A nanobody against a putative pre-16S rRNA nuclease, change by change

On one helix of this target sits an arginine, with a glutamate close by on the same helix. It offers a binder a positive charge, a negative charge and a greasy strand edge within a short reach. The target is a putative pre-16S rRNA nuclease from Gammaproteobacteria, and the binder is a nanobody. Both the structures and the outcomes below are computed from models of the complex; none is measured.

Target sequence: MPDTPDPERTSGTLLGFDFGTRKIGVAVGQTLTGTATPLETLELVNHKPDWVRIEQLINEWQPQALVVGLPLDVDDSETDATQPALRFSRQLEGRFHLTVHLADERFTSFEARDRLGHRAKRLEDYDAVAAKLILETWFNER
Starting nanobody sequence: EVQLVESGGGVVQPGGSLRLSCVASRITRRILLMAWYRQTPGNQRDWLATIDSSGDADYADSVKGRFTVSRDNAKNTVYLQMNSLRPEDTALYYCRDNSGPYWGQGTLVTVSS

The two are predicted to dock like this:
């Protein structure tokens, strides 16, 4: 039987990204357990992602695929963050040749994001926790 | 949910050209990022190109300069123009909506003399 694409499945380890123009949150997740853990927050220098660090994370975790949060307004319109997130997604795919999934951030619980806002001063890795939520949203849509 | 159908594959001689189409239907959300892949028997899928809603695109080194991806948002269609085809381009070609986990059934391209 020839290898055919499996259109319904991504399995194994995933890295999730909460892309921003100043900071990128990173988390790791496992499809089998549906769980995710925040890893770190990366800073951009001169509007450029830290591609060296991203490569190190990909080499360390060996993800089968990547997930990027897609910021959209509640009416499905783009925000100022939408096009930069799309560009980041293309760069990930082109640099690492991994499948990139877009996770709609609007399906992340408003209550969960609100709780992150209340705890922001207590959390060093707010953006990494947001990336965890992005992965959890991806798992729940499956 | 979104349904993707590839077409335009066929048999062509080396040096020839083909234009593949990927038509999206049953659209309930904007399709912001579309990609083309190909696969030969016994091998992993190879990424070829990705195009976003603004029309910006990236290409794999193996096809850069020979393949061009474009899209017609009014028709919800993405195209892959393949020029200067070589026997090693023989493969099953797939399009993909990066928002969903699904792949189409693909369209076969055969490059042979």
């Amino acid at each position: 039987m020839p290898d055919t694409p499996d259109p319904e499945r991504t399995s194994g380890t995933l890295l999730g990204f909460d892309f921003g123009t100043r900071k990128i949150g990173v988390a790791v997740g496992q499809t089998l357990t549906g769980t995710a853990t925040p890893l770190e927050t990366l800073e951009l220098v001169n509007h450029k992602p830290d591609w060296v660090r991203i490569e190190q994370l990909i080499n360390e975790w060996q993800p089968q695929a990547l997930v990027v949060g897609l910021p959209l307004d509640v009416d499905d319109s783009e925000t100022d963050a939408t096009q930069p997130a799309l560009r980041f997604s293309r760069q990930l795919e082109g640099r690492f040749h991994l499948t990139v999934h877009l996770a709609d951030e609007r399906f992340t619980s408003f209550e969960a994001r609100d709780r992150l806002g209340h705890r922001a001063k207590r959390l060093e890795d707010y953006d990494a926790v947001a990336a965890k939520l992005i992965l959890e949203t991806w798992f729940n849509e499956r | 949910e979104v349904q993707l159908v590839e077409s335009g594959g066929g048999v062509v001689q080396p040096g020839g050209s083909l234009r593949l189409s990927c038509v999206a239907s049953r659209i309930t959300r904007r399709i912001l990022l579309m990609a083309w892949y190909r696969q030969t028997p016994g091998n992993q899928r190879d990424w070829l190109a990705t195009i976003d809603s603004s029309g910006d695109a990236d290409y794999a080194d193996s096809v850069k300069g020979r393949f061009t991806v474009s899209r017609d948002n009014a028709k919800n269609t993405v195209y892959l123009q393949m020029n200067s085809l070589r026997p090693e381009d023989t493969a099953l070609y797939y399009c993909r909506d990066n928002s969903g986990p699904y792949w189409g059934q693909g369209t076969l391209v055969t490059v042979s003399s």

Residues are numbered sequentially along each chain.

Q: How does the starting design meet this site?

A: The arginine is target R90, and the binder's D52 and D58, both in CDR2, form salt bridges with it. Binder T50 packs on R90 and hydrogen-bonds to target E93. In CDR1, L32 and L33 cover target leucines L70, L86 and L102, while R29 and R30 pair with target D104 and E78. In CDR3, R96 and N98 reach the strand residues V100, H101 and L102. Each round below changes the reference, meaning the best design so far.

Q: The first round joins D58Y + R96G. Binder D58 holds target R90 by a salt bridge, and R96 packs on T99 and hydrogen-bonds to H101 and the backbone of V100. Can both be replaced?

A: The pair is disfavored by the calculation, and the reference stays. The model gives no reliable placement for either new residue. Tyrosine has no negative charge to offer R90 and glycine has no side chain at all, but this round cannot divide the blame.

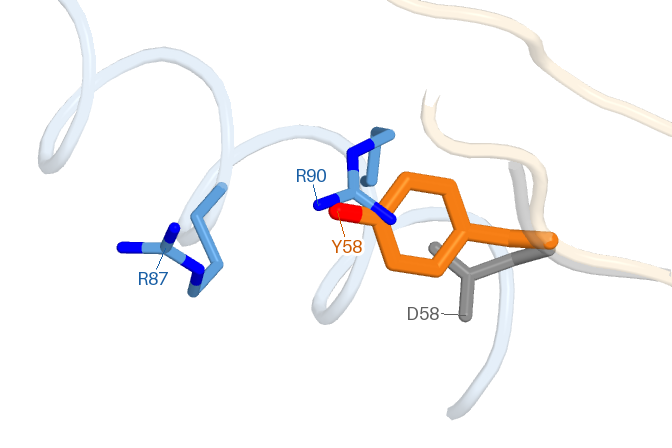
D58Y, with the old side chain in gray, the new one in orange and target R87 and R90 in blue, the variant being laid onto the earlier design's pose. Each close-up shows one of several predicted models, with close polar atoms joined by dashes; a bond that most other predictions lack is treated as absent in the text.

Q: What if D58 alone changes, as D58P? The aspartate's partner is again target R90, through packing and a salt bridge.

A: Predicted binding is reduced, and the change is dropped. Proline's position is not modelled with confidence, so its contacts stay unknown. The likely reason is the missing negative charge opposite R90.

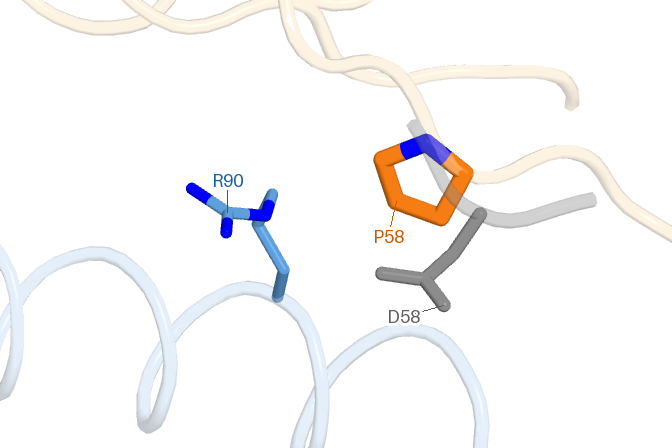
D58P beside target R90.

Q: N98, in the middle of CDR3, hydrogen-bonds to the backbone of target V100 and shares a backbone-to-backbone hydrogen bond with L102. Does N98L suit this strand?

A: This change is predicted to destabilize the complex, so the reference is unchanged. No dependable pose emerges for the leucine. Its side chain cannot hydrogen-bond, which probably costs the polar link to V100.

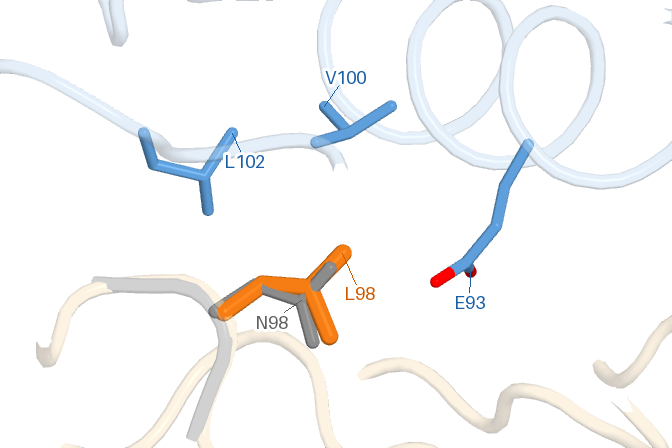
N98L near target E93, V100 and L102.

Q: R96G now comes by itself. How much rests on an arginine that packs on target T99 and hydrogen-bonds to H101 and the backbone of V100?

A: The loss is expected to hurt, and R96 stays. Where the loop goes with glycine there is unclear from the model. With no side chain, glycine cannot make the arginine's contacts, and that seems reason enough.

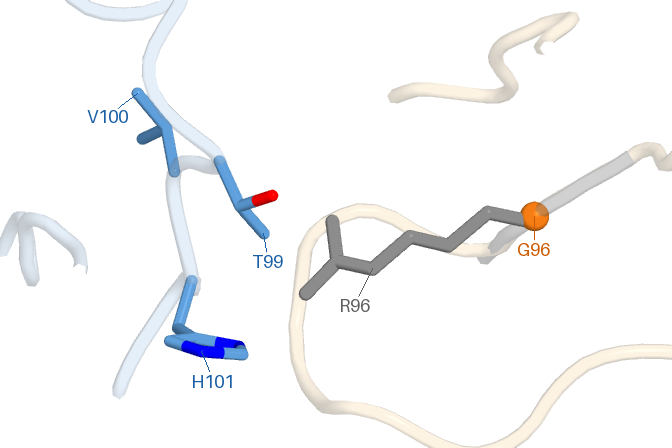
R96G near target T99, V100 and H101, the variant laid onto the earlier design's pose.

Q: The next round pairs S99R + P101D, both in CDR3. S99 only grazes target L102 and W138, and P101 has equally slight contact with D6, E8 and R9. What can charged residues do here?

A: Predicted binding is greatly improved, and both changes are carried forward. R99 packs on target L70 and L102 and forms salt bridges with D76 and D104, although it also lies near the like-charged R106. D101 packs on and hydrogen-bonds to H101 and forms a salt bridge with R142. Elsewhere, R30 gains a backbone hydrogen bond to D76 and L32 packs on E78, while R96 no longer packs on T99. Opposite charges meeting on both sides of the loop probably explain much of the gain, but the two changes are not separated.

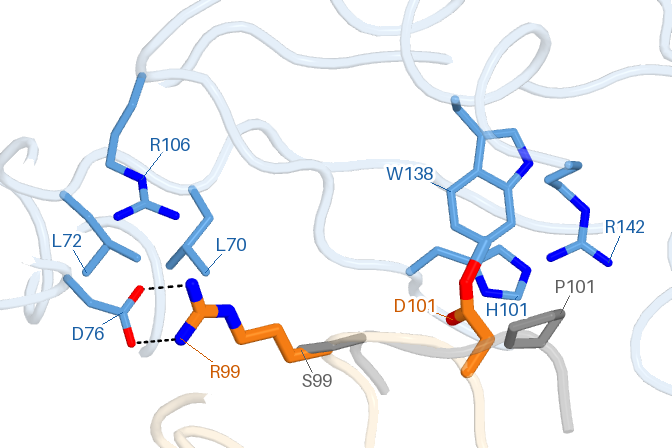
S99R and P101D among target L70, L72, D76, H101, R106, W138 and R142.

Q: D58L + R99K follows. D58 still has its salt bridge with target R90, and R99 has the packing and the two salt bridges just described. Do a greasy residue and a shorter positive one serve instead?

A: The combination is strongly disfavored by the calculation, and the reference stands. Neither new side chain is placed with confidence. Leucine leaves R90 without this negative partner, which may be the larger fault, since lysine at least keeps its charge; the round does not settle it.

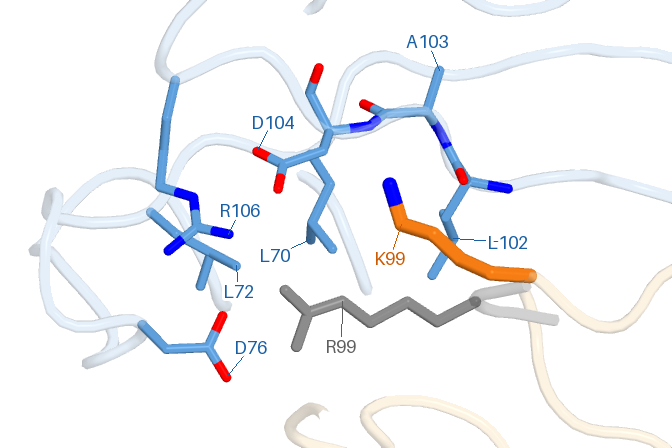
R99K near target L70, L72, D76, L102, A103, D104 and R106, the variant laid onto the earlier design's pose.

Q: L33H + D101E touches two loops. L33, in CDR1, packs on target L86, R90 and L102; D101 packs on and hydrogen-bonds to H101 and pairs with R142. Are these near relatives good enough?

A: Together they are predicted to destabilize the complex badly, and neither is kept. The model does not settle on a trustworthy arrangement. Histidine is more polar than leucine, and glutamate is longer than aspartate; either difference could matter.

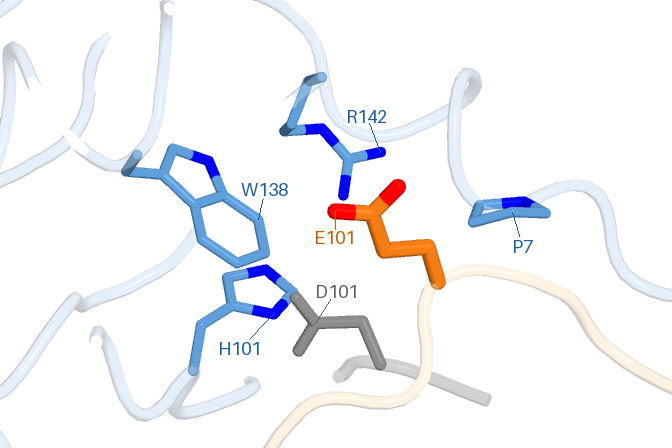
D101E near target P7, H101, W138 and R142, the variant laid onto the earlier design's pose.

Q: Can a large aromatic residue at position 58 make up for the aspartate's salt bridge with target R90? The change is D58W.

A: It is expected to hurt a great deal, so D58 remains. The tryptophan has no confident position in the model. Like the other replacements tried here, it lacks the negative charge that R90 appears to favor.

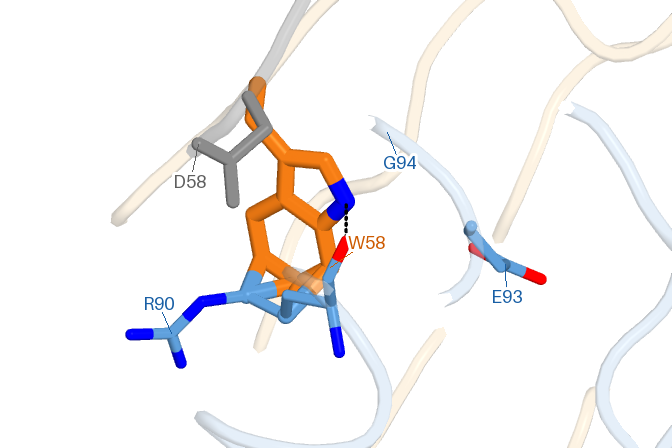
D58W near target R90, E93 and G94.

Q: A35F + D56V alters two residues with little to lose. A35, in CDR1, makes only slight contact with target E93, and D56, in CDR2, does the same with R90. Is there room for something greasier?

A: Predicted binding is sharply reduced, and the reference is kept. Neither residue's new contacts can be read from the model. Phenylalanine is far bulkier than alanine and may not fit, but valine also removes a charge near R90, so the cause stays open.

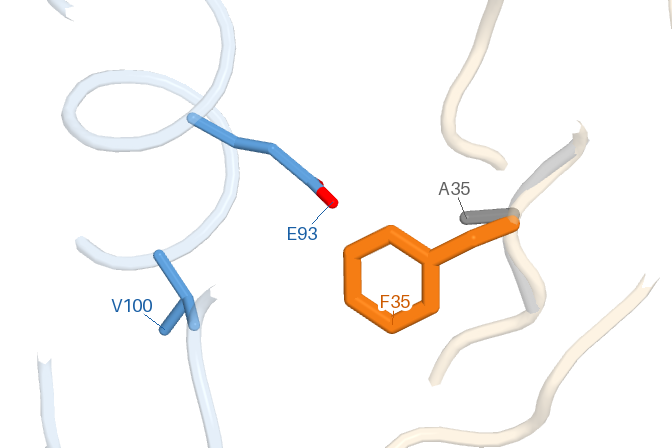
A35F near target E93 and V100, the variant laid onto the earlier design's pose.

Q: T50, in CDR2, packs on target R90 and hydrogen-bonds to E93. Might T50K, with a positive charge, do better beside that glutamate?

A: The calculation strongly disfavors it, and T50 stays. The lysine's pose is too uncertain to list contacts. Although E93 could welcome a positive charge, R90 is just as close and would probably repel it.

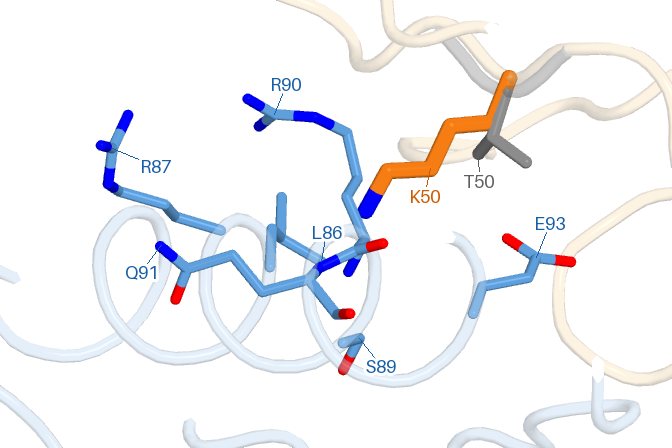
T50K near target L86, R87, S89, R90, Q91 and E93, the variant laid onto the earlier design's pose.

Q: G100 lies between R99 and D101 in CDR3 and has only slight contact with target L102. What does G100L add?

A: The change is favored by the calculation and joins the reference. Yet L100 itself makes only slight contact, now with H101. R96 packs on T99 again, while R30 loses both its packing on D76 and its backbone hydrogen bond there. These contacts do not clearly explain the gain; a less flexible loop without the glycine is one possibility.

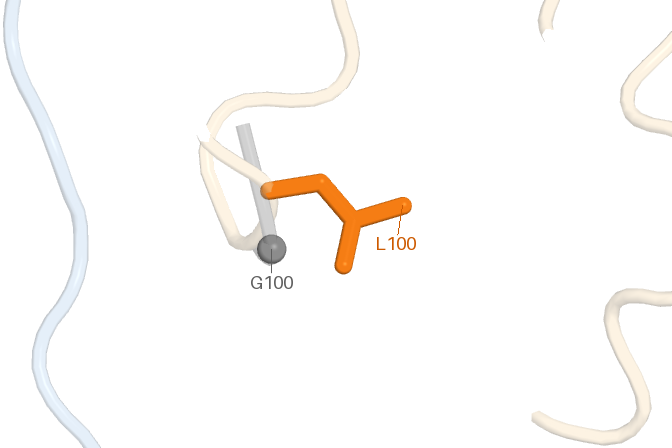
G100L, with no target residue close enough to be drawn.

Q: In the current reference D56 forms a salt bridge with target R90. What follows from D56G, which removes that side chain?

A: Predicted binding is essentially unchanged, and the change is not carried forward. The backbones of G56 and A57 now hydrogen-bond to R90, while D52 stops packing on L86 and N98 loses its hydrogen bond to E93. The new backbone bonds may offset the lost charge, with D52 and D58 still there to face R90.

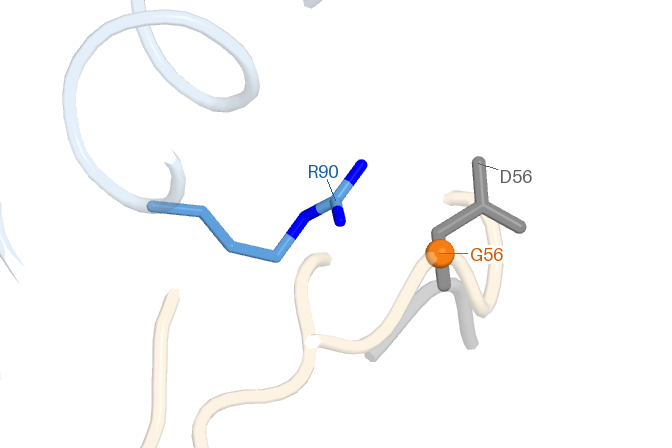
D56G beside target R90.

Q: N98 now hydrogen-bonds to target E93 and the backbone of V100, packs on L102 and keeps its backbone-to-backbone bond with L102. Does N98H hold that together?

A: It is predicted to stabilize the complex, and H98 is carried forward. The histidine keeps the hydrogen bond to E93 and the backbone pairing with L102, and packs on E93, V100 and L102. The side-chain bond to V100's backbone is gone, but L33 now packs on L86. Histidine probably suits the spot because its ring is both polar and broad enough to pack.

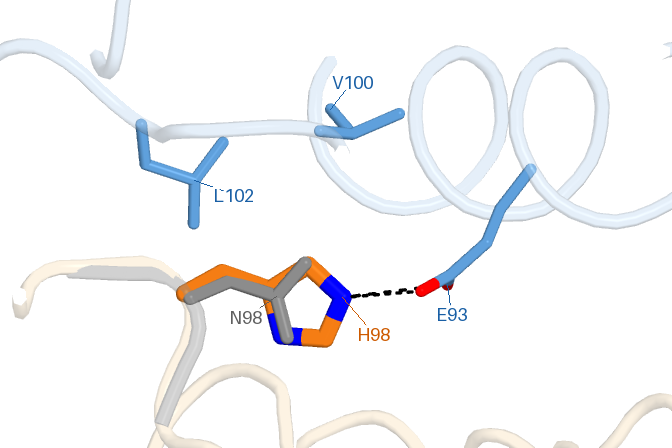
N98H near target E93, V100 and L102.

Q: T50 still packs on target R90 and hydrogen-bonds to E93. Would T50L gain from a greasier surface?

A: This change is expected to hurt, and the reference stays put. L50 packs on R90 and E93 but gives up the hydrogen bond. Nearby, L33 no longer packs on L86, nor W47 on H97. Leucine cannot hydrogen-bond through its side chain, a likely cost beside a charged glutamate.

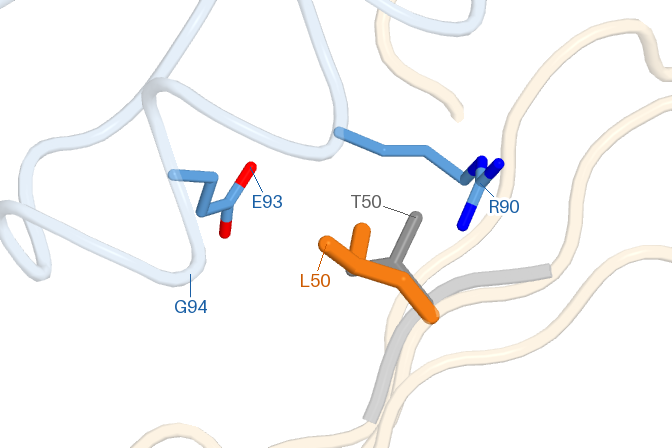
T50L near target R90, E93 and G94.

Q: S54, in CDR2, has only slight contact with target Q83. Does S54D make more of it?

A: Predicted binding is about the same, so S54 is retained. D54 does pack on Q83. Glutamine carries no charge, which may be why an added negative charge earns little.

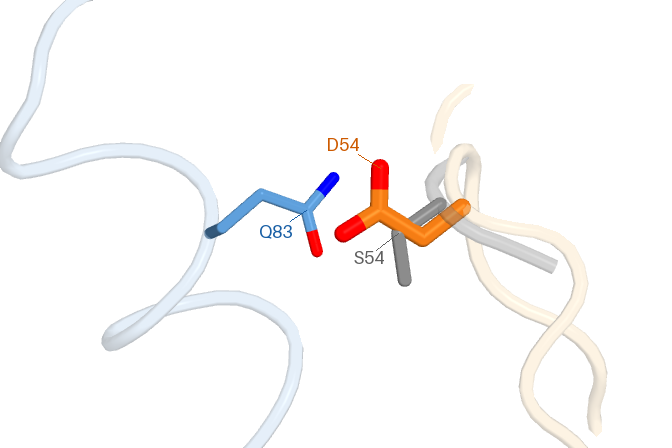
S54D beside target Q83.

Q: D52 packs on target L86 and R90 and forms a salt bridge with R90. Can the aromatic ring of D52Y replace that?

A: The substitution is predicted to destabilize the complex strongly, and D52 remains. Tyrosine's placement is not reliable enough to describe. The lost negative charge facing R90 is the likeliest cause, though tyrosine is also much larger.

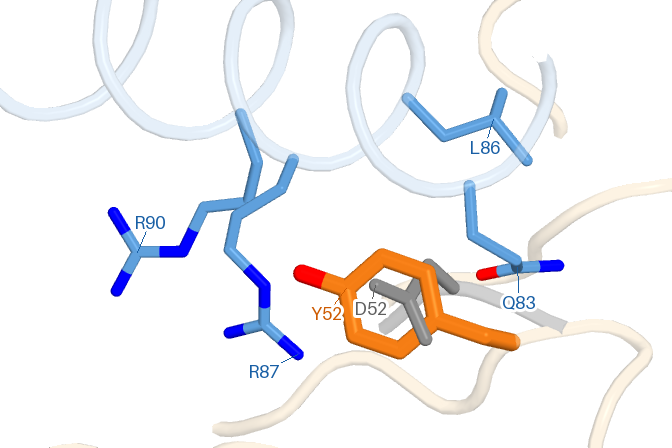
D52Y near target Q83, L86, R87 and R90.

Q: L33 packs on target L86, R90 and L102. Does L33F, still greasy but larger, fill the space better?

A: The calculation disfavors it strongly, and L33 stays. No confident pose shows where the ring goes. Since phenylalanine is also hydrophobic, its greater size is the probable difficulty.

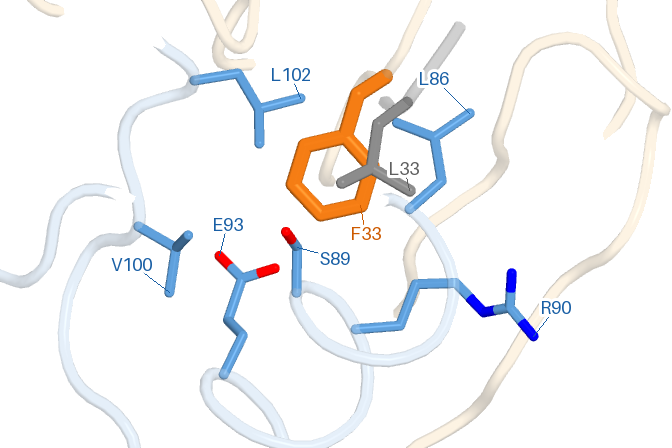
L33F near target L86, S89, R90, E93, V100 and L102.

Q: Which design is the overall best?

A: It is the reference carrying S99R, P101D, G100L and N98H, all in CDR3, and its predicted binding is greatly improved over the start.

Final nanobody sequence: EVQLVESGGGVVQPGGSLRLSCVASRITRRILLMAWYRQTPGNQRDWLATIDSSGDADYADSVKGRFTVSRDNAKNTVYLQMNSLRPEDTALYYCRDHRLDYWGQGTLVTVSS

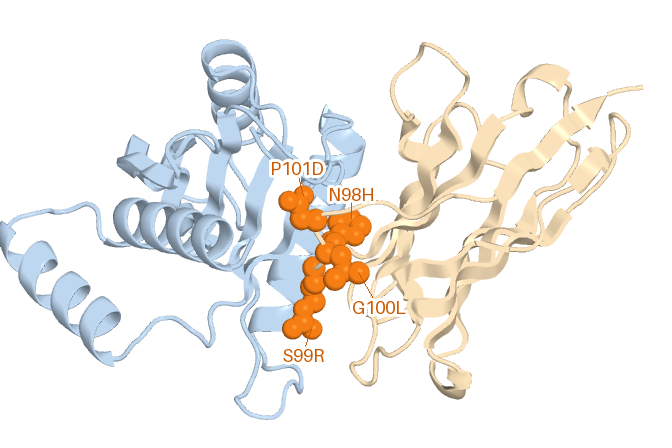
The whole final complex, with the target in pale blue, the binder in pale orange and the side chains that differ from the start as orange spheres.

Q: What does this target want from a binder?

A: Around target R90, the predictions favor negative charge. D58 resists every replacement tried, and D52 fails as tyrosine; D56 matters less, since glycine there is about neutral. Position 50 favors a small side chain able to hydrogen-bond to E93 while touching R90, and both lysine and leucine lose ground. At position 33, leucine is favored against L86 and L102. Phenylalanine is strongly disfavored, and histidine fails too, though only in company with another change.

Along the target strand, R96 earns its place through H101 and V100, and glycine there is costly. Position 98 favors a polar side chain that can also pack: histidine improves on asparagine, while leucine is worse. At the loop's tip, the predictions favor a positive residue at 99, facing D76 and D104, and a negative one at 101, facing R9 and R142. Those two arrive together, so their separate shares are unknown, and the trials of lysine at 99 and glutamate at 101 are each clouded by a partner change. Leucine at 100 helps for reasons the contacts leave unclear. What the predictions advise against is uncharged residues opposite R90, a positive charge at position 50, and extra bulk at position 33.